The target is a zinc-finger protein from Geodermatophilaceae, or possibly one domain of it.

Target sequence: MTSPQHAAGRDQEDELAHAVPREAADGPPPWVAVCGTPVAVVQGSWSGRRGLGSASPCPECARRAPA

Starting 94-residue minibinder: SNKETQEQLYNLVKKYVKDEKELDKAYYRLKLALKFLIEDLQKGVIDEEEFFKEGKDVLKKVLGTDDFDIDFSNPDDANFFLKLAVWAKAEFDQ

A model of the two together, with the target as the first chain:
Amino acid sequence: MTSPQHAAGRDQEDELAHAVPREAADGPPPWVAVCGTPVAVVQGSWSGRRGLGSASPCPECARRAPA
Amino acid sequence: SNKETQEQLYNLVKKYVKDEKELDKAYYRLKLALKFLIEDLQKGVIDEEEFFKEGKDVLKKVLGTDDFDIDFSNPDDANFFLKLAVWAKAEFDQ
Repeated sequence: MTSPQHAAGRDQEDELAHAVPREAADGPPPWVAVCGTPVAVVQGSWSGRRGLGSASPCPECARRAPA
Repeated sequence: SNKETQEQLYNLVKKYVKDEKELDKAYYRLKLALKFLIEDLQKGVIDEEEFFKEGKDVLKKVLGTDDFDIDFSNPDDANFFLKLAVWAKAEFDQ
């Protein structure tokens, strides 16, 4: 079993799910996605499920952090 | 009941986040994380096991400690957390 290298980052003002590097996501806020967008929360893993379910994946994050 | 639930979440955060400048930020982050958790659960993105596992992780990250007084093996704590999440979603939806 492999751990995801990114967590899902989200914010109220943004309907996109963003990729946050795991080591940053495991640390304290504030969090910044690989696309440079600040996010209010980090949850779970950036595996595409969250980008396909509750929010669309950020295109830049998808390019920089392919599942 | 909305005022009571809001106060319960605020007091939970205040118990662990002592810096007043960071308290409102932590409260907002936890409230928003709860909204996303319940949305993901309702849409089937995660199941109940994942919901509580991710809920524990969010509490740790926002409160800055894993030594908090919420234990999801206790049904009362689990129900309290679910109540907070449902309330949080309702607050953001209106």

The site combines target strand residues Arg10 and Ala40 to Gln43 with loops bearing Asp11, Gln12, Pro29, Trp31, Gly53 and Ser54, and helical turns bearing Ala25, Arg49 and Arg50. The binder faces it mainly with its second and third helices. All structures and effects on binding described here come from computation, not measurement.

Trial 1 puts Tyr28Asn and Arg29Glu into the starting design, and ranks worse. In the binder's second helix, Tyr28 hydrogen-bonds to target Gln12, while Arg29 lies against target Pro29 and Trp31. The variant cannot be placed reliably, and either the shorter side chain or the charge reversal could be responsible.

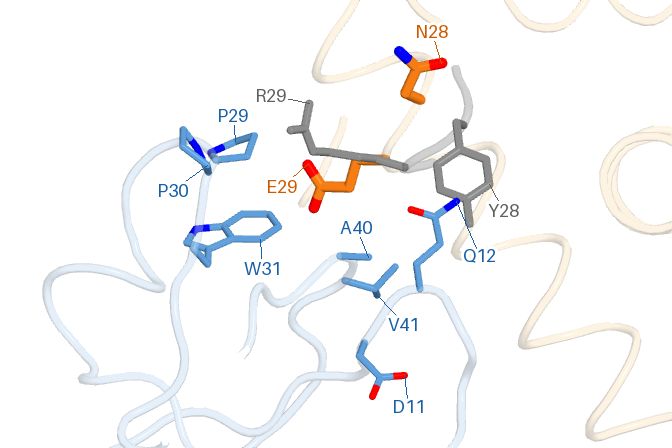
Tyr28Asn and Arg29Glu near target Gln12, Pro29 and Trp31, with old side chains gray, new ones orange and target residues blue. In every panel, a dashed line is a polar contact in that particular model; the description keeps to bonds found in a majority of the models.

Trial 2, Arg29Ala with Glu54Asp, ranks far worse. Alanine lacks the long chain that reaches target Pro29 and Trp31, and aspartate shortens the third-helix acid that pairs with target Arg50. No dependable binding mode emerges to show which matters more.

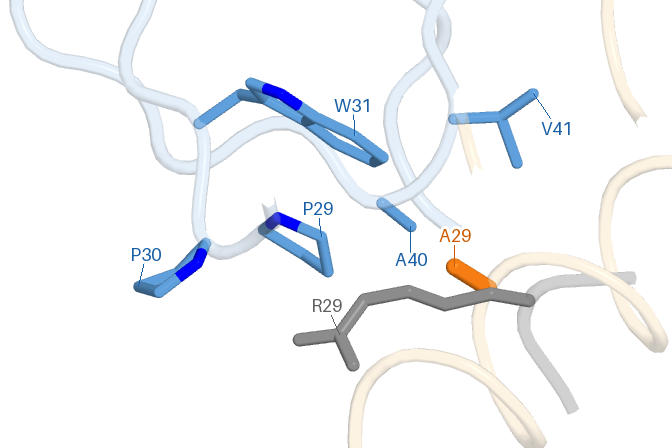
Arg29Ala beside target Pro29 and Trp31.

Trial 3 combines Arg29Leu, Glu39Asn and Lys43Tyr, and predicted binding is much weaker, with no clear placement. Binder Glu39 and Lys43 only graze target Ser54, so suspicion falls on Arg29, whose packing a branched leucine may not reproduce.

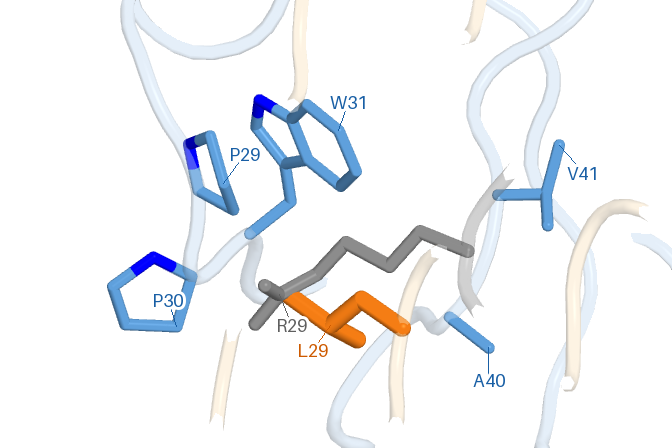
Arg29Leu with target Pro29, Pro30 and Trp31.

In trial 4, Arg29Val and Phe92His are expected to reduce affinity sharply. Valine has little reach toward target Pro29 and Trp31, and histidine makes the fourth-helix ring beside target Gln12 more polar. The resulting contacts are uncertain.

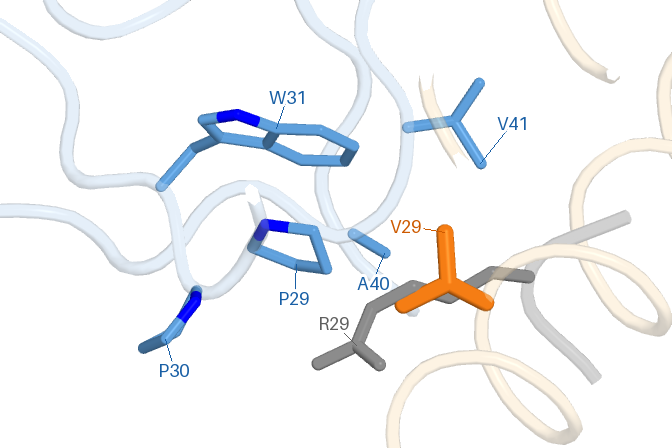
Arg29Val near target Pro29, Trp31 and Ala40.

Trial 5 introduces Tyr28Met and Asp40Gly and is far less likely to bind, by the model, which finds no settled complex. Binder Asp40 forms salt bridges with target Arg10 and Arg50 and a hydrogen bond to Ser54. Glycine removes that carboxylate and may loosen the second helix, while methionine lacks tyrosine's hydrogen-bonding hydroxyl.

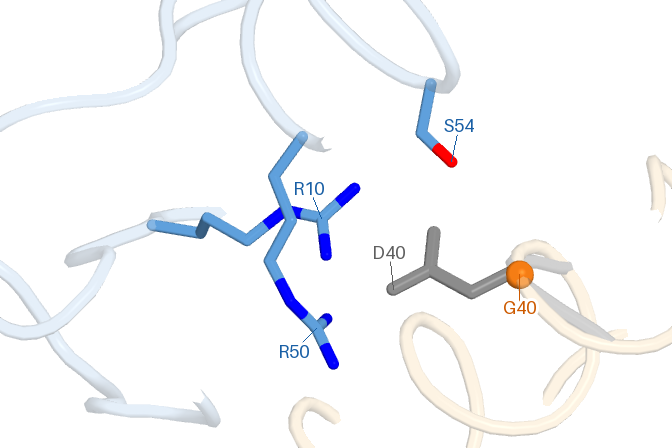
Asp40Gly, overlaid on the earlier pose, with target Arg10, Arg50 and Ser54.

Trial 6, Val45Ile with Phe92Tyr, ranks better and becomes the current lead. Both positions keep their partners: loop residue 45 rests on target Gly53, and residue 92 on target Gln12. Elsewhere, binder Tyr28 switches its hydrogen bond from target Gln12 to Asp11 and joins binder Arg29 against target Ala40. Binder Lys61 escapes the like charge of target Arg22, though binder Ala33 loses a backbone hydrogen bond to target Gln43. This resettling may explain the gain, which cannot be assigned to either substitution alone.

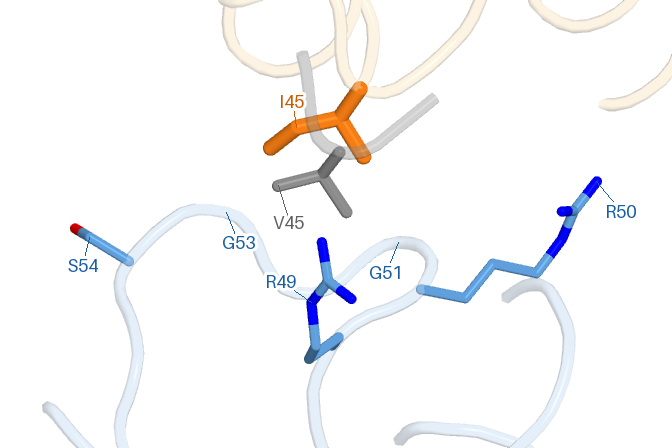
Val45Ile beside target Arg49, Gly53 and Ser54.

Trial 7 applies Leu32Val, Phe36Gln and Asp40His, and ranks far below the current lead. Binder Leu32 and Phe36 cover target Val41 and the Arg10 to Gln12 stretch, while binder Asp40 pairs with target Arg10. Shrinking the nonpolar surface and removing the charge together plausibly explain why no convincing complex forms.

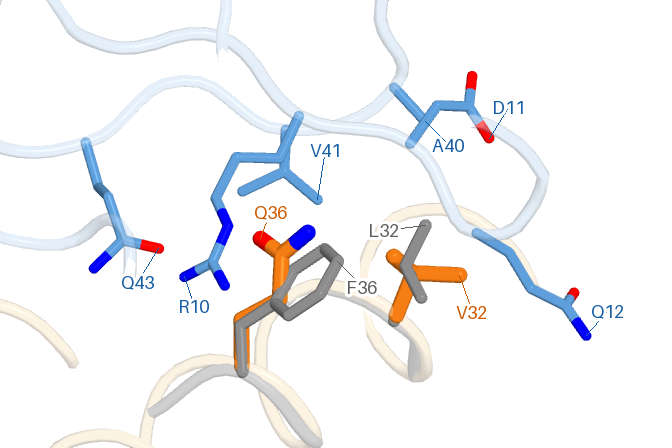
Leu32Val and Phe36Gln, overlaid on the earlier pose, with target Arg10, Asp11 and Val41.

With Glu54Asp, Val58Gln and Tyr92Leu in trial 8, predicted binding is stronger, and all three are carried forward. In the third helix, Val58 has no lasting target contact, whereas the amide of Gln58 reaches the backbone of target Val42. Binder Leu92 stays against target Gln12 and adds a backbone hydrogen bond to it. Position 54 goes from marginal contact to none that persists, so the new hydrogen bonds are the likelier explanation.

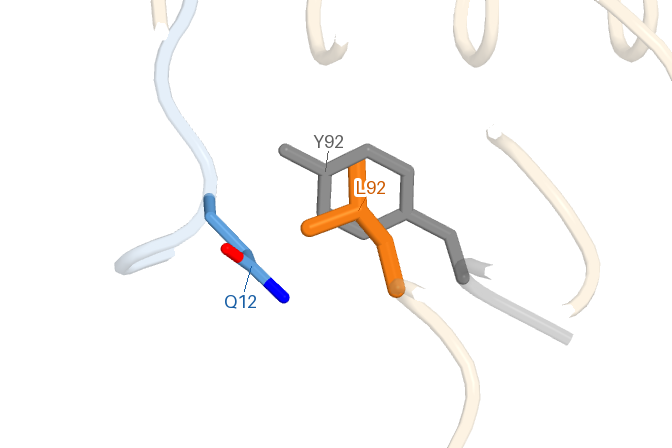
Tyr92Leu next to target Gln12.

Trial 9 pairs Arg29Val with Phe36Gln and ranks much worse. Binder Arg29 now leans on target Pro29 and Ala40, and binder Phe36 on target Arg10 and Val41. The substitutions probably weaken both patches, although the variant's position is unresolved.

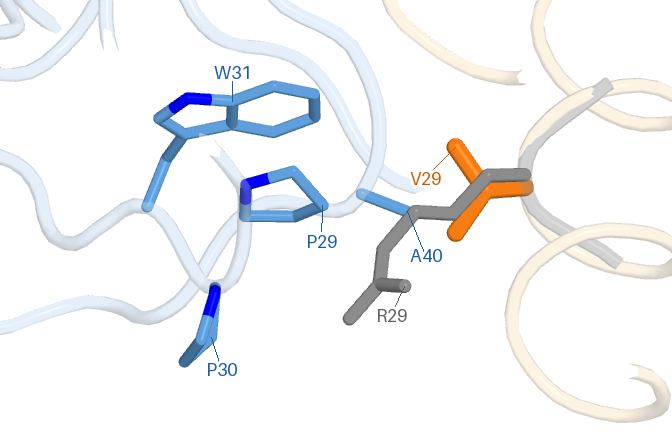
Arg29Val, overlaid on the earlier pose, near target Pro29 and Ala40.

In trial 10, Asp47Ser and Lys53Glu are expected to enhance affinity, and both enter the current lead. Loop position 47 has no steady target contact before or after. Lys53 has none either, but Glu53 forms a salt bridge with target Arg50, as binder Glu50 now also does. Replacing a positive charge with a negative one near this arginine is the likely benefit.

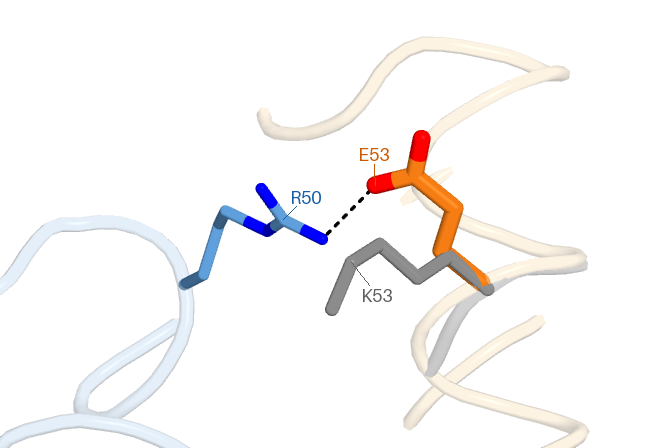
Lys53Glu with target Arg50.

Trial 11, Tyr28His with Leu32Lys, is much less likely to bind, by the model, and yields no trustworthy arrangement. Lysine brings a charge to where leucine covers target Val41, which is probably costly despite target Asp11 nearby. Histidine may be too short to preserve tyrosine's hydrogen bond to that aspartate.

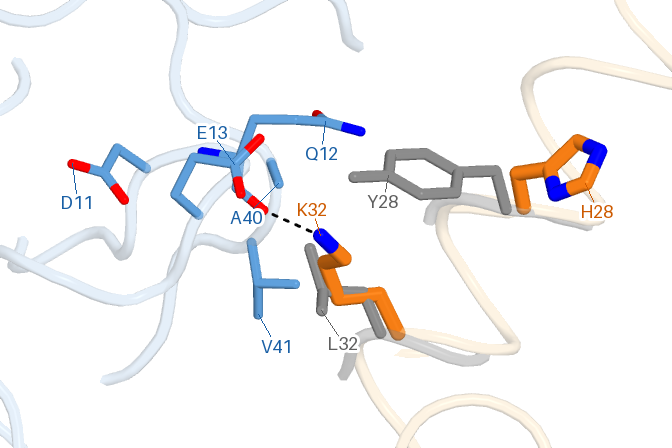
Tyr28His and Leu32Lys near target Asp11, Ala40 and Val41.

Trial 12 makes Leu37Ala and Lys61Trp, and predicted binding weakens greatly. Position 37 only brushes target Gln43 either way. Binder Lys61 hydrogen-bonds to the backbone of target Ala25 and touches Val42, whereas the bulky tryptophan lies on target Asp26 and Gly27. The binder shifts, perhaps to accommodate the ring, and its Tyr28 and Asp40 lose their hydrogen bonds to target Asp11 and Ser54.

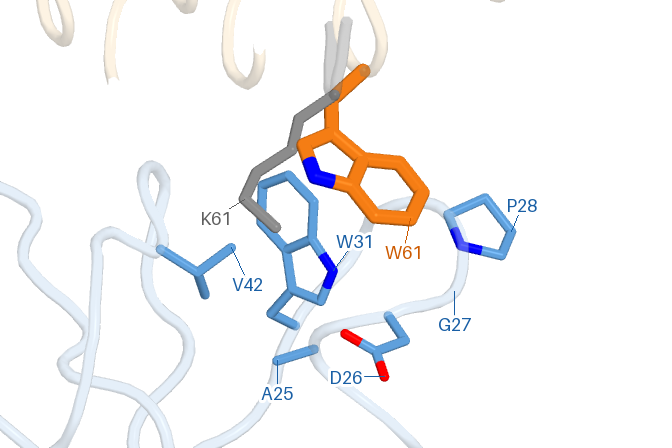
Lys61Trp among target Ala25, Asp26, Gly27 and Val42.

Trial 13, Phe36Asn with Ile46Gly, ranks far worse and has no reliable docking. A small amide replaces the ring over target Arg10, Asp11 and Val41, and glycine deletes the loop side chain resting on target Arg50. Lost packing at either place could account for the drop.

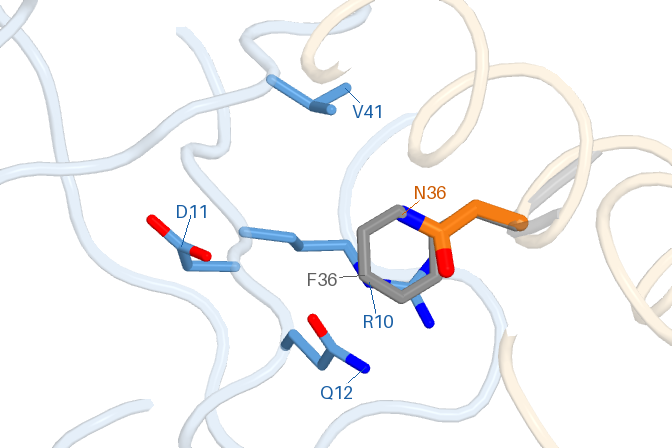
Phe36Asn, overlaid on the earlier pose, with target Arg10, Asp11 and Val41.

Trial 14 brings Arg29Glu, Ala33Asp and Ile46Gln, which are expected to reduce affinity greatly. The original residues pack against target Pro29 and Ala40, Val41, and Arg50, respectively. The new geometry is undetermined, but acids facing the nonpolar patch would probably shed water with little compensation.

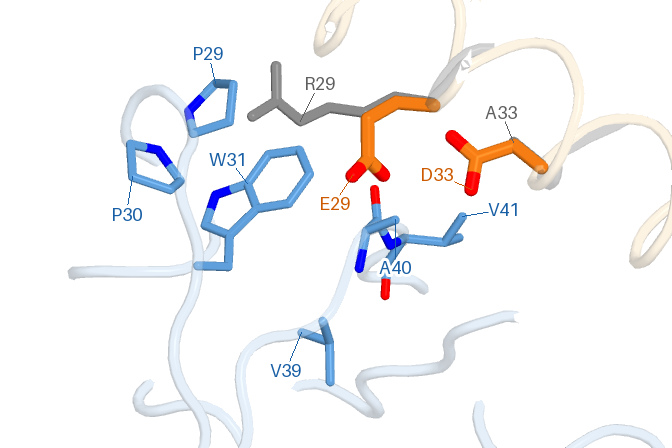
Arg29Glu and Ala33Asp, overlaid on the earlier pose, near target Pro29, Ala40 and Val41.

In trial 15, Asp40Asn, Gln58Val and Leu92Phe rank far worse. Neutral Asn40 gives up the salt bridge to target Arg10 and the hydrogen bond to the Ser54 backbone, merely skimming Arg50. Binder Val58 loses the bond to target Val42, and binder Phe92 loses an already faint touch on target Gln12. The missing polar contacts seem the main cost.

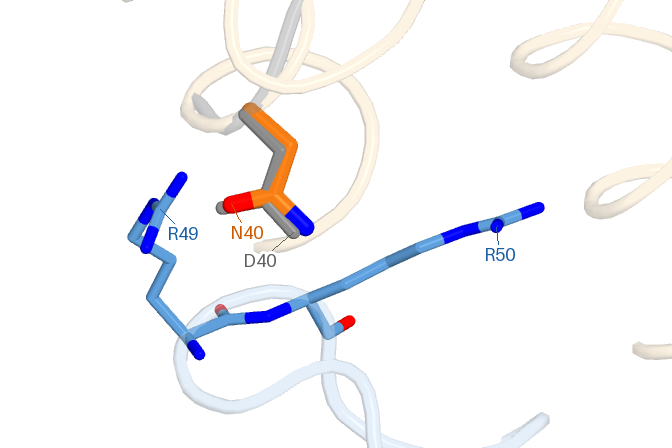
Asp40Asn near target Arg49 and Arg50, with the old binder overlaid on the new pose.

Trial 16 combines Leu32Met and Glu53Gln, and predicted binding is much weaker. Methionine keeps target Asp11 and Gln12 but trades Val41 for Ala40, while glutamine loses the salt bridge to target Arg50. Both substitutions look conservative, suggesting that exact shape, charge or both matter here.

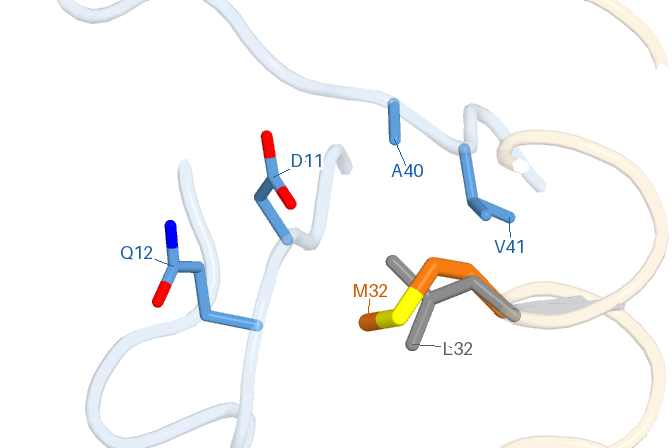
Leu32Met with target Asp11, Gln12, Ala40 and Val41.

Trial 17, with Arg29Lys, Phe36Gln and Ile45Phe, is far less likely to bind, by the model, and cannot be positioned with confidence. Lysine keeps arginine's charge but not its flat end group, and glutamine removes the ring over target Val41. Binder Ile45 nestles against target Arg49, Gly53 and Ser54, where phenylalanine may fit poorly. These effects cannot be separated.

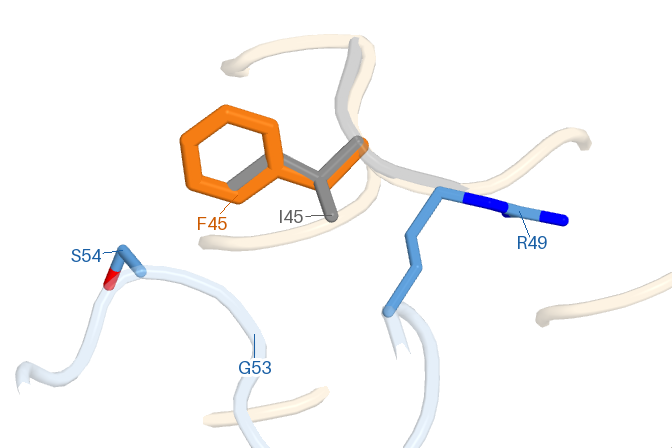
Ile45Phe, overlaid on the earlier pose, beside target Arg49, Gly53 and Ser54.

Trial 18 introduces Gln6Lys, Tyr28Lys and Gln58Ala, and ranks worse. First-helix position 6 has no stable target contact in either form. Lys28 loses tyrosine's hold on target Asp11 and Ala40, and alanine drops the hydrogen bond to target Val42. New contacts elsewhere, including a hydrogen bond from binder Lys43 to target Ser54, apparently do not compensate.

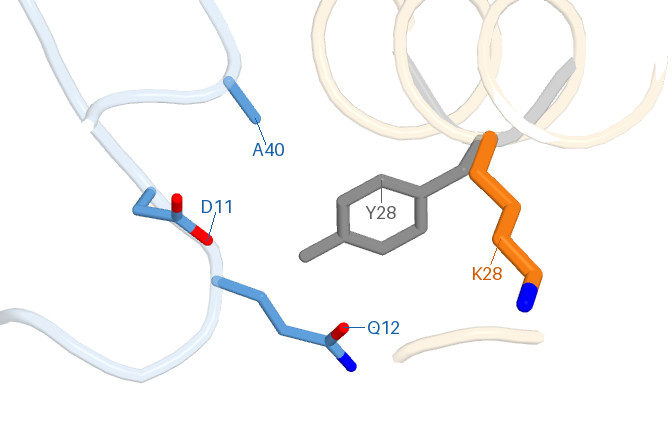
Tyr28Lys near target Asp11, Gln12 and Ala40.

The best design is the one from trial 10, which ranks far better than the start. It carries Val45Ile, Asp47Ser, Lys53Glu, Glu54Asp, Val58Gln and Phe92Leu, and its interface is predicted with confidence.

Final sequence: SNKETQEQLYNLVKKYVKDEKELDKAYYRLKLALKFLIEDLQKGIISEEEFFEDGKDQLKKVLGTDDFDIDFSNPDDANFFLKLAVWAKAELDQ

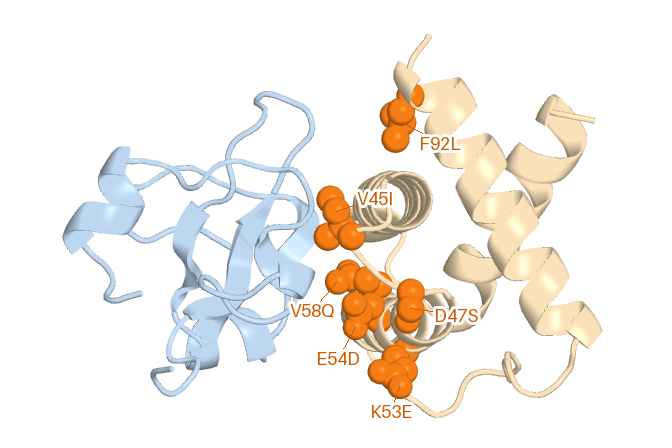
The final complex, with the target pale blue, the binder pale orange and side chains that differ from the start as orange spheres.

The predictions favor a second helix that packs closely around target Ala40 and Val41: a hydrogen-bonding aromatic at 28 for target Asp11, arginine at 29 against target Pro29, and nonpolar Leu32, Ala33 and Phe36. They also favor acids facing the target's arginines, with binder Asp40 at target Arg10 and binder Glu50, Glu53 and Asp54 all pairing with target Arg50 in the final model. Isoleucines at 45 and 46 supply loop packing, while binder Gln58 and Lys61 offer long hydrogen-bond donors to the target backbone at Val42 and Ala25.

Because every trial changes several residues, preferences at single positions remain inferences. With that caution, the predictions argue against replacing binder Tyr28 or Arg29, putting polar or charged groups at 32, 33 or 36, neutralizing 40 or 53, shortening 58, or placing a bulky ring at 61.